# Designing a minibinder for a Chryseobacterium GLPGLI family protein

Target sequence: MKKILYSFLLFSSVTLFAQQKNPAVKFAVADNAIGTVELFNTTTIKNLMQVSKVYNNPASFPQSLQKYSSVFTKGITEYKFKNGQNPFDKMALSEINVQYNIPADNPVFIEGYEFTDTSALIYPQIRKKMEVKDYNGKKTLFIYTTE

Starting binder: DLLDLLGRAVRREGDVLAQGIRRGHRVVVRRAFRAQRKIIRFLKENGYSSEDFRRVFGEFLDDVEEILRLRDQLPPEDQRELDELVAEIRRLAQ

Folding the sequences together gives this model.
Amino acid sequence: MKKILYSFLLFSSVTLFAQQKNPAVKFAVADNAIGTVELFNTTTIKNLMQVSKVYNNPASFPQSLQKYSSVFTKGITEYKFKNGQNPFDKMALSEINVQYNIPADNPVFIEGYEFTDTSALIYPQIRKKMEVKDYNGKKTLFIYTTE
Amino acid sequence: DLLDLLGRAVRREGDVLAQGIRRGHRVVVRRAFRAQRKIIRFLKENGYSSEDFRRVFGEFLDDVEEILRLRDQLPPEDQRELDELVAEIRRLAQ
Repeated sequence: MKKILYSFLLFSSVTLFAQQKNPAVKFAVADNAIGTVELFNTTTIKNLMQVSKVYNNPASFPQSLQKYSSVFTKGITEYKFKNGQNPFDKMALSEINVQYNIPADNPVFIEGYEFTDTSALIYPQIRKKMEVKDYNGKKTLFIYTTE
Repeated sequence: DLLDLLGRAVRREGDVLAQGIRRGHRVVVRRAFRAQRKIIRFLKENGYSSEDFRRVFGEFLDDVEEILRLRDQLPPEDQRELDELVAEIRRLAQ
């Protein structure tokens, strides 16, 4: 009896980890689109960019970033492309949903952070792993920025 | 290196383009066109050579006939954009 109960608790614990926010991720923004500090600091990309500003918490966000205040609760690093030359396209989360046959307005999780406004733009290169799961009765995309 | 990174992006957007055509997702198709043109513009503005264009777009071009076989599924405006995109890439990679 007790051994069966412990097995159920262990199984439930594994599923709970899939829904938790990852505190190690460091979000970044460039050209009004979400990336990561890790992506923008890779050797090849770093030479195209420079850090413009570091915002340590949402209270300090300029108006252009205020829509992310509920998501980027620990702040965000803003980068700019040198000479305005950005070779990388940006995707709305709604466009990624459509690509995976998910309703455009369904929320998307990135590293456990919930984005309910799917007009938010990301750099597709941050997607290292993706899962589609049923979450609260909705087909839902989960994006992970590390493998 | 940057050209390898851009080549992987071009390959990914080619796959997205093919799937977008098959599924009739016009917004996905048009975004994939934009993504390819953004890389083309970057390479042109920074003076990259035909060899560099072949390095970035070569794998896309090797498989482009699969995309072209889907052409008739596109609206006429998007058919023209696909044709122009492929022709421009071929010209630049010569």

All structures and binding effects described here are computed predictions, not measurements.

## 1. V28R and F42H

Q: What happens when the binder's second helix takes both V28R and F42H?

A: The pair is predicted to impair binding severely, and no reliable pose emerges. In the starting design, V28 grazes target V98 and Q99, while F42 rests against target L48, Q85 and P87. Both mutations make a nonpolar position more polar, but their effects cannot be separated. The starting design remains the current lead.

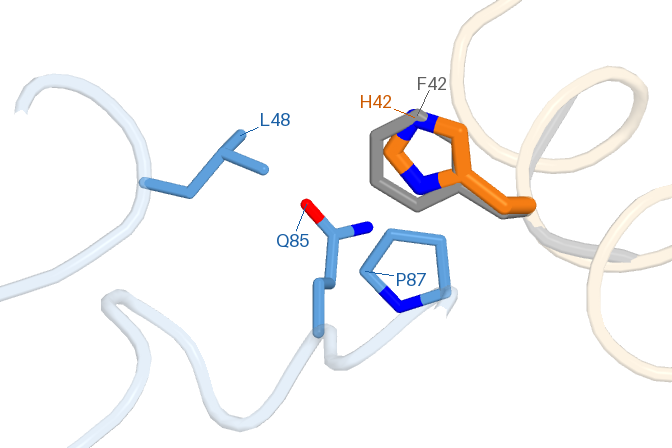
F42H is overlaid on the earlier design's pose near target L48, Q85 and P87, with the old side chain gray, the new one orange and target residues blue. Throughout, dashed lines are the polar contacts of just the one model drawn; the text counts only contacts that most of the models share.

## 2. L5F

Q: How does L5F, in the binder's first helix, affect binding?

A: Predicted binding is essentially unchanged. Phenylalanine keeps leucine's contacts with target I45 and F88 and also reaches Q125. The site seems to have room for a ring without rewarding it, and the mutation is not kept.

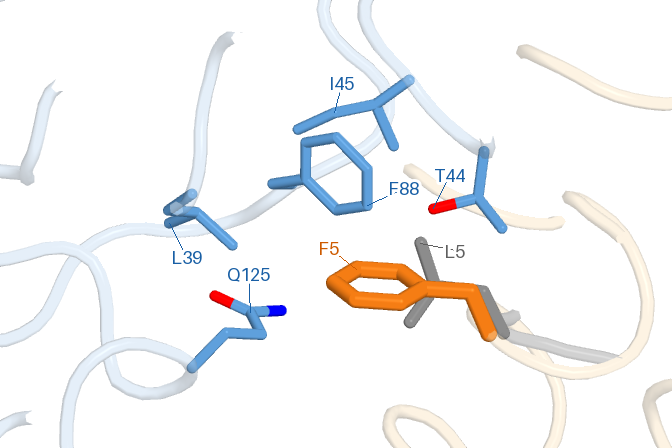
L5F is shown with target I45, F88 and Q125.

## 3. I39F

Q: What does I39F do in the binder's second helix?

A: It is predicted to impair binding. Isoleucine only brushes target P87, whereas phenylalanine lies against both P87 and F88. The added contact does not explain the loss, though the ring may fit poorly among its neighbors. The current lead stands.

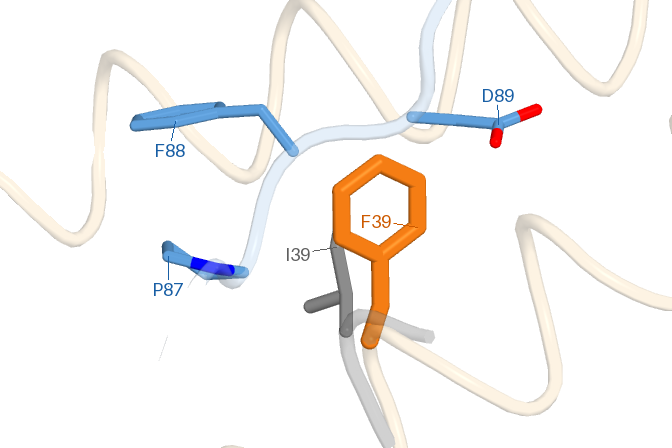
I39F is shown with target P87, F88 and D89.

## 4. A35I

Q: What follows from A35I, also in the second helix?

A: Predicted binding falls sharply, leaving no dependable pose. Binder A35 sits directly against target D89, so a larger, branched side chain probably lacks room. The mutation is discarded.

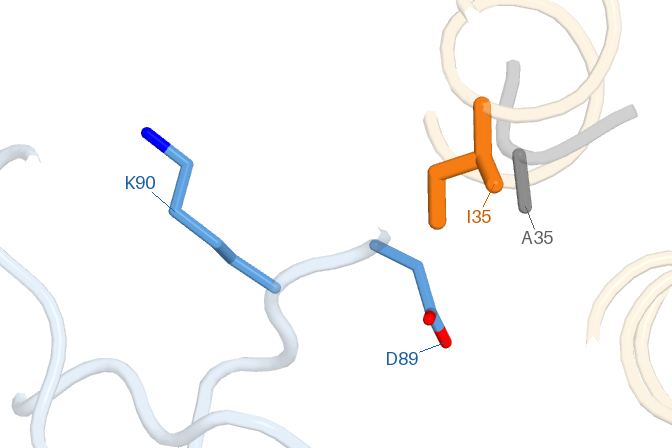
A35I is shown with target D89 and K90.

## 5. E45S

Q: How does the binder respond to E45S, late in its second helix?

A: The variant is predicted to bind about as well as the current lead and is not adopted. Glutamate and serine both just skim target Q85, suggesting that this position contributes little. A new salt bridge between binder R31 and target E95 brings no evident net benefit.

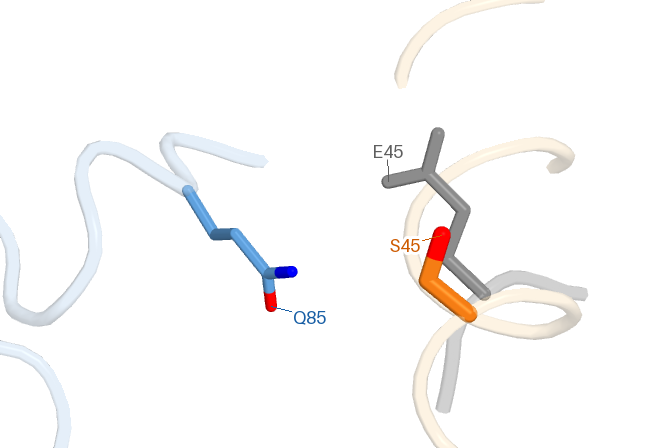
E45S is shown with target Q85.

## 6. R31K

Q: What is the effect of R31K, which exchanges one positive residue for another in the binder's second helix?

A: The exchange is predicted to impair binding and is dropped. Lysine keeps the salt bridge to target D89 and adds a hydrogen bond to the K90 backbone, but loses arginine's contact with M91. Binder R34 also loses its bridge to D89, and binder E13 now lies near that like-charged residue. Arginine's longer reach and broad charged tip may help organize this cluster.

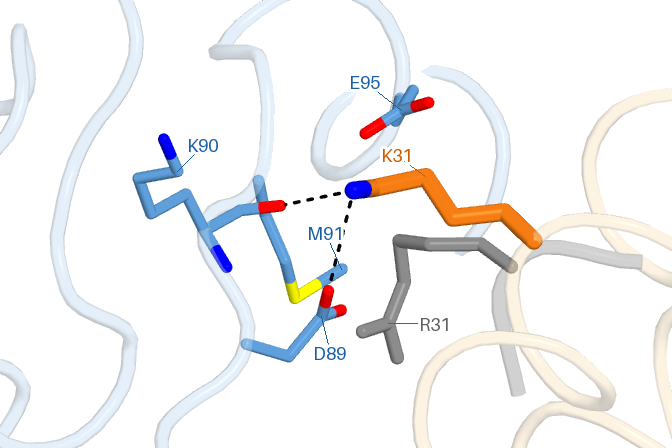
R31K is shown with target D89, K90, M91 and E95.

## 7. K38M

Q: How does K38M, in the binder's second helix, compare with the current lead?

A: K38M is predicted to improve binding, and this variant becomes the current lead. Lysine lies against target P87 and F88 and hydrogen-bonds to the F88 backbone, but its positive charge sits close to target K90. Methionine nestles against F88 and D89 with no charge. Relief from repulsion plausibly outweighs the lost hydrogen bond.

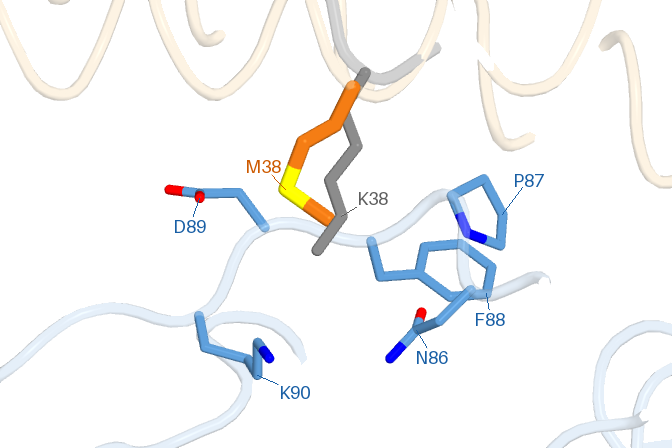
K38M is shown with target P87, F88, D89 and K90.

## 8. R23T

Q: What comes of R23T, near the end of the binder's first helix?

A: Predicted binding hardly moves, and the current lead stays. Arginine hydrogen-bonds to the backbone of target Q99, while the shorter threonine makes no lasting contact. Binder L6 also loses touch with target F88. Neither interaction appears essential here.

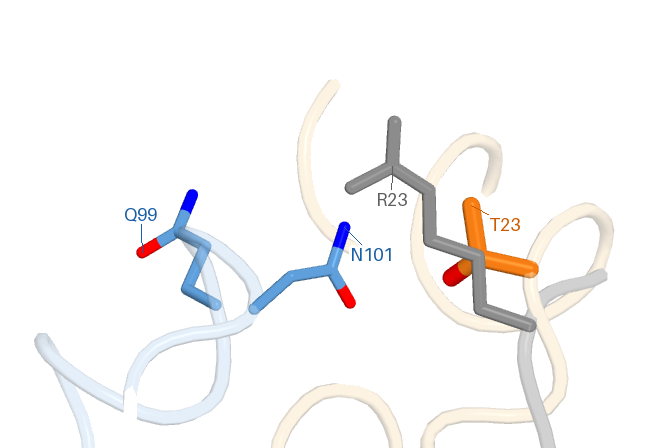
R23T is shown with target Q99 and N101.

## 9. A35L

Q: How does A35L fare in the binder's second helix?

A: Leucine is predicted to impair binding greatly, with no trustworthy pose, and is rejected. It branches farther from the backbone than isoleucine, yet the result is similar. Bulk itself therefore seems the likely problem where alanine meets target D89.

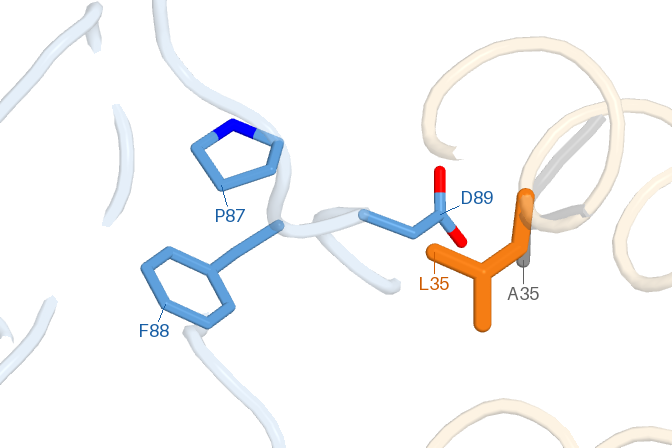
A35L is overlaid on the earlier design's pose near target P87, F88 and D89.

## 10. D1E and F42M

Q: What results from pairing D1E, at the binder's N-terminus, with F42M in its second helix?

A: A large loss of binding is predicted, and the pose becomes uncertain. D1 only grazes target T44, whereas F42 covers target L48, Q85 and P87. Losing the ring is the likelier cause, although neither mutation is tested alone. Neither is kept.

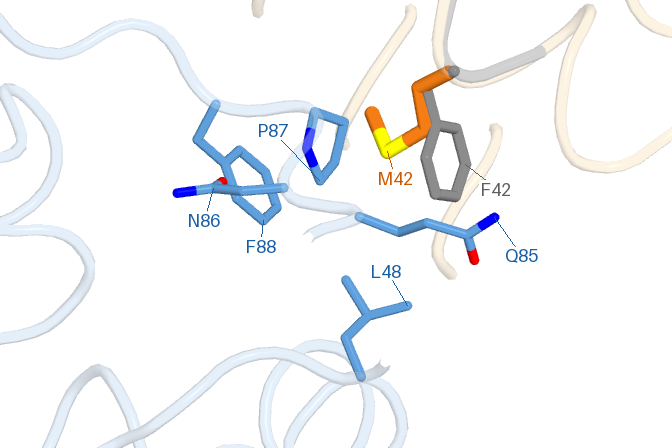
F42M is overlaid on the earlier design's pose near target L48, Q85 and P87.

## 11. V28N and F42M

Q: What if F42M is instead combined with V28N, in the same helix?

A: This pair is also predicted to impair binding severely and is set aside without a convincing pose. In the current lead, V28 rests on target V98 and Q99, so a polar replacement could carry its own cost. Still, all three variants lacking F42 fare badly, which suggests, without proving, that its flat ring anchors the binder.

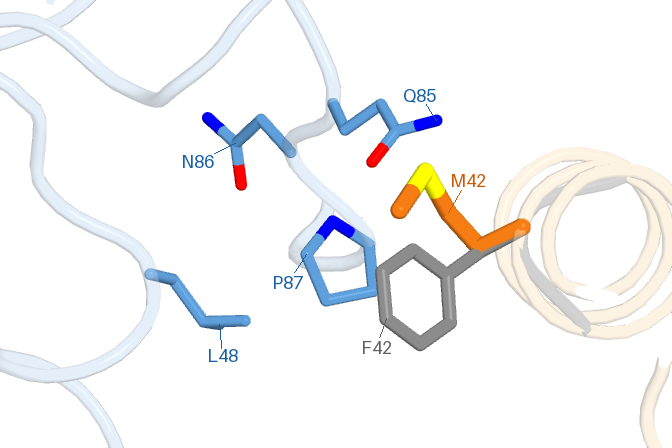
F42M, from the variant with V28N, is overlaid on the earlier design's pose near target L48, Q85 and P87.

## 12. V16A

Q: What does V16A do in the binder's first helix?

A: It is predicted to improve binding and is carried into the current lead. Both valine and alanine make only glancing contact with target Q99, but binder V27 now settles against target V98. The effect may be indirect: alanine favors helices, and its smaller size could let nearby residues shift.

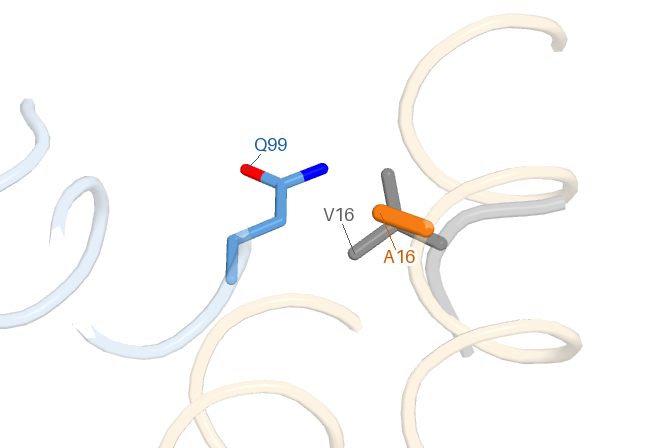
V16A is shown with target Q99.

## 13. D1Q and L5V

Q: How do D1Q at the binder's N-terminus and L5V in its first helix act together?

A: Together they are predicted to impair binding, so the current lead is retained. Position 1 still just brushes target T44. V5 keeps target F88 but trades I45 for T44. Binder V27, R34 and M38 also lose packing against target V98, D89 and F88, respectively. Valine may be too short here, but D1Q could share the blame.

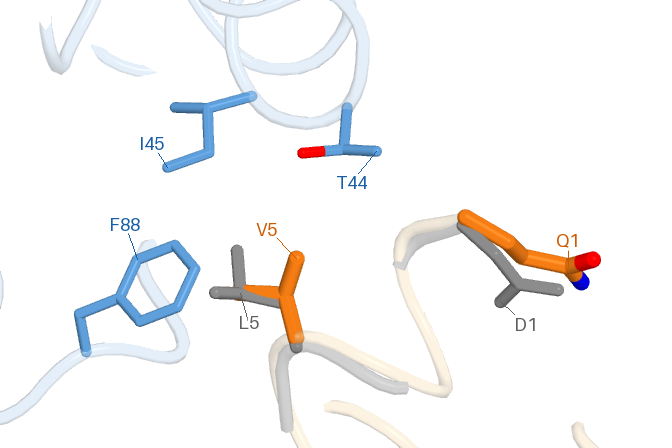
L5V and D1Q are shown with target T44, I45 and F88.

## 14. L6F

Q: What is the outcome of L6F, in the binder's first helix?

A: Predicted binding weakens, and leucine stays. Both side chains contact target P87 and F88, so the ring gains no new partner, while binder R34 stops packing against target D89. The extra bulk may nudge the binder out of its fit.

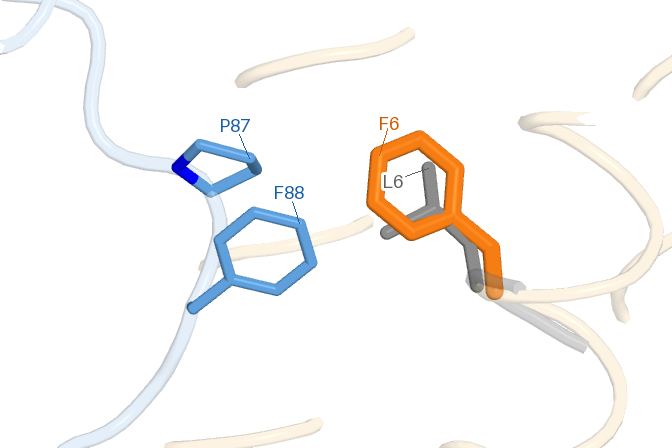
L6F is shown with target P87 and F88.

## 15. I39Q

Q: How does the binder respond to I39Q in its second helix?

A: Glutamine is predicted to impair binding and is not kept. It replaces isoleucine's light touch on target P87 with a hydrogen bond to that residue's backbone. However, binder R34 and F42 lose packing against target D89 and Q85, respectively. As with phenylalanine, a new contact may come at the expense of the surrounding fit.

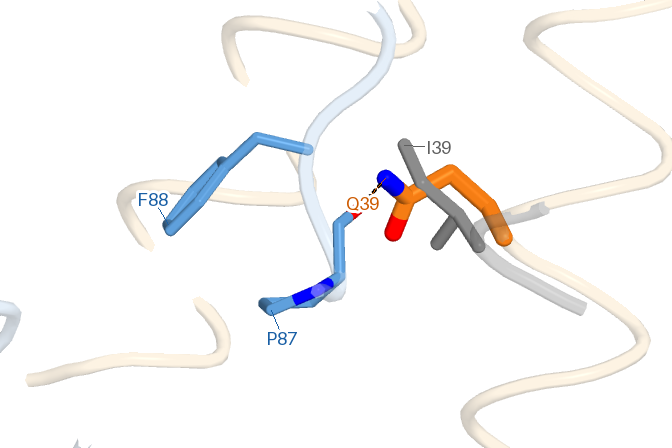
I39Q is shown with target P87 and F88.

## 16. L5F and A9D

Q: What happens when the binder's first helix takes L5F and A9D together?

A: The combination is predicted to improve binding and becomes the current lead. F5 again adds target Q125 to its contacts with I45 and F88. Where alanine hardly reaches Q125, D9 lies against it and forms a hydrogen bond, a natural pairing of carboxylate and amide. L5F alone was neutral in an earlier background, which points toward D9 or cooperation between the two, but A9D is not tested alone.

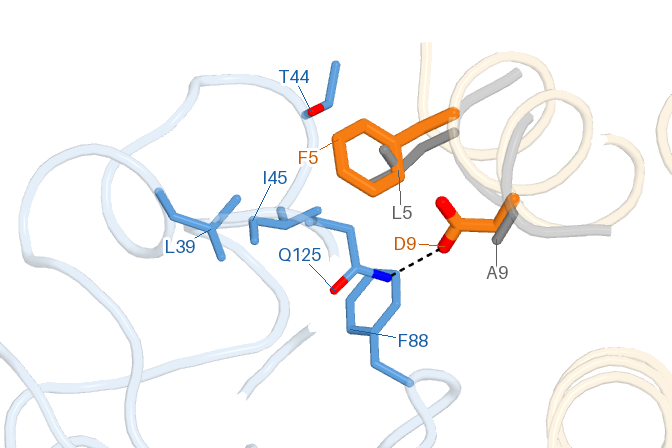
L5F and A9D are shown with target I45, F88 and Q125.

## 17. I39A

Q: What does I39A do in the binder's second helix?

A: It is predicted to impair binding heavily, so isoleucine remains. Both residues only skim target P87, and these contacts do not explain the loss. Since aromatic, polar and small replacements all do worse, I39 may support the binder's own packing beneath the interface.

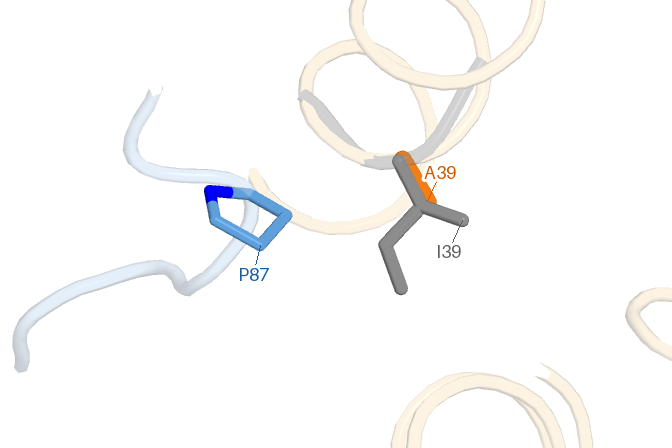
I39A is shown with target P87.

## 18. R31K

Q: How does the second-helix mutation R31K fare in the current lead?

A: Once more it is predicted to impair binding and is dropped. Lysine preserves the salt bridge to target D89 and the contact with M91, but loses arginine's packing against E95. A new bridge from binder R34 to E95 apparently does not compensate. In both backgrounds, charge alone seems insufficient to replace arginine.

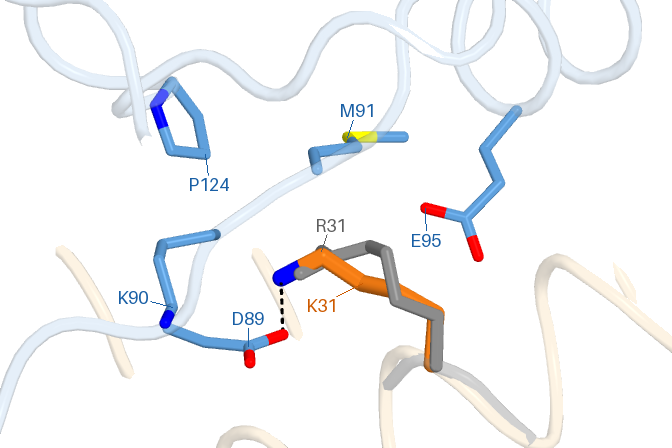
R31K is shown with target D89, M91 and E95.

## The final design

The best design carries L5F, A9D, V16A and K38M. It is predicted to bind far better than the starting design, with a confidently modelled interface.

Final sequence: DLLDFLGRDVRREGDALAQGIRRGHRVVVRRAFRAQRMIIRFLKENGYSSEDFRRVFGEFLDDVEEILRLRDQLPPEDQRELDELVAEIRRLAQ

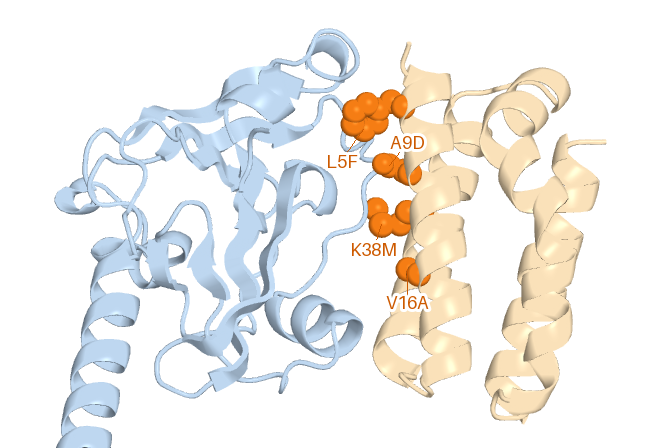
The final complex is shown with the target pale blue, the binder pale orange and the side chains that differ from the start as orange spheres.

## What this target wants from a binder

The predictions favor nonpolar coverage around the target's P87 and F88 and nearby I45 and L48. On the binder, that means leucine or phenylalanine at 5, leucine at 6, uncharged methionine at 38 and, on evidence from paired mutations only, phenylalanine at 42. Isoleucine is preferred at 39 despite its slight direct contact.

Around target D89, the models favor arginine at binder position 31, a second salt bridge from R34, and a small alanine at 35. Aspartate at 9, alongside F5, suits target Q125. Alanine at 16 is favored, perhaps by helping binder V27 meet target V98. Binder positions 23 and 45 appear more tolerant.

The predictions argue against bulk at 35, a ring at 6, lysine at 31, positive charge beside target K90, and replacing I39 or, probably, F42. An added contact is not expected to help if it disturbs the fit around it.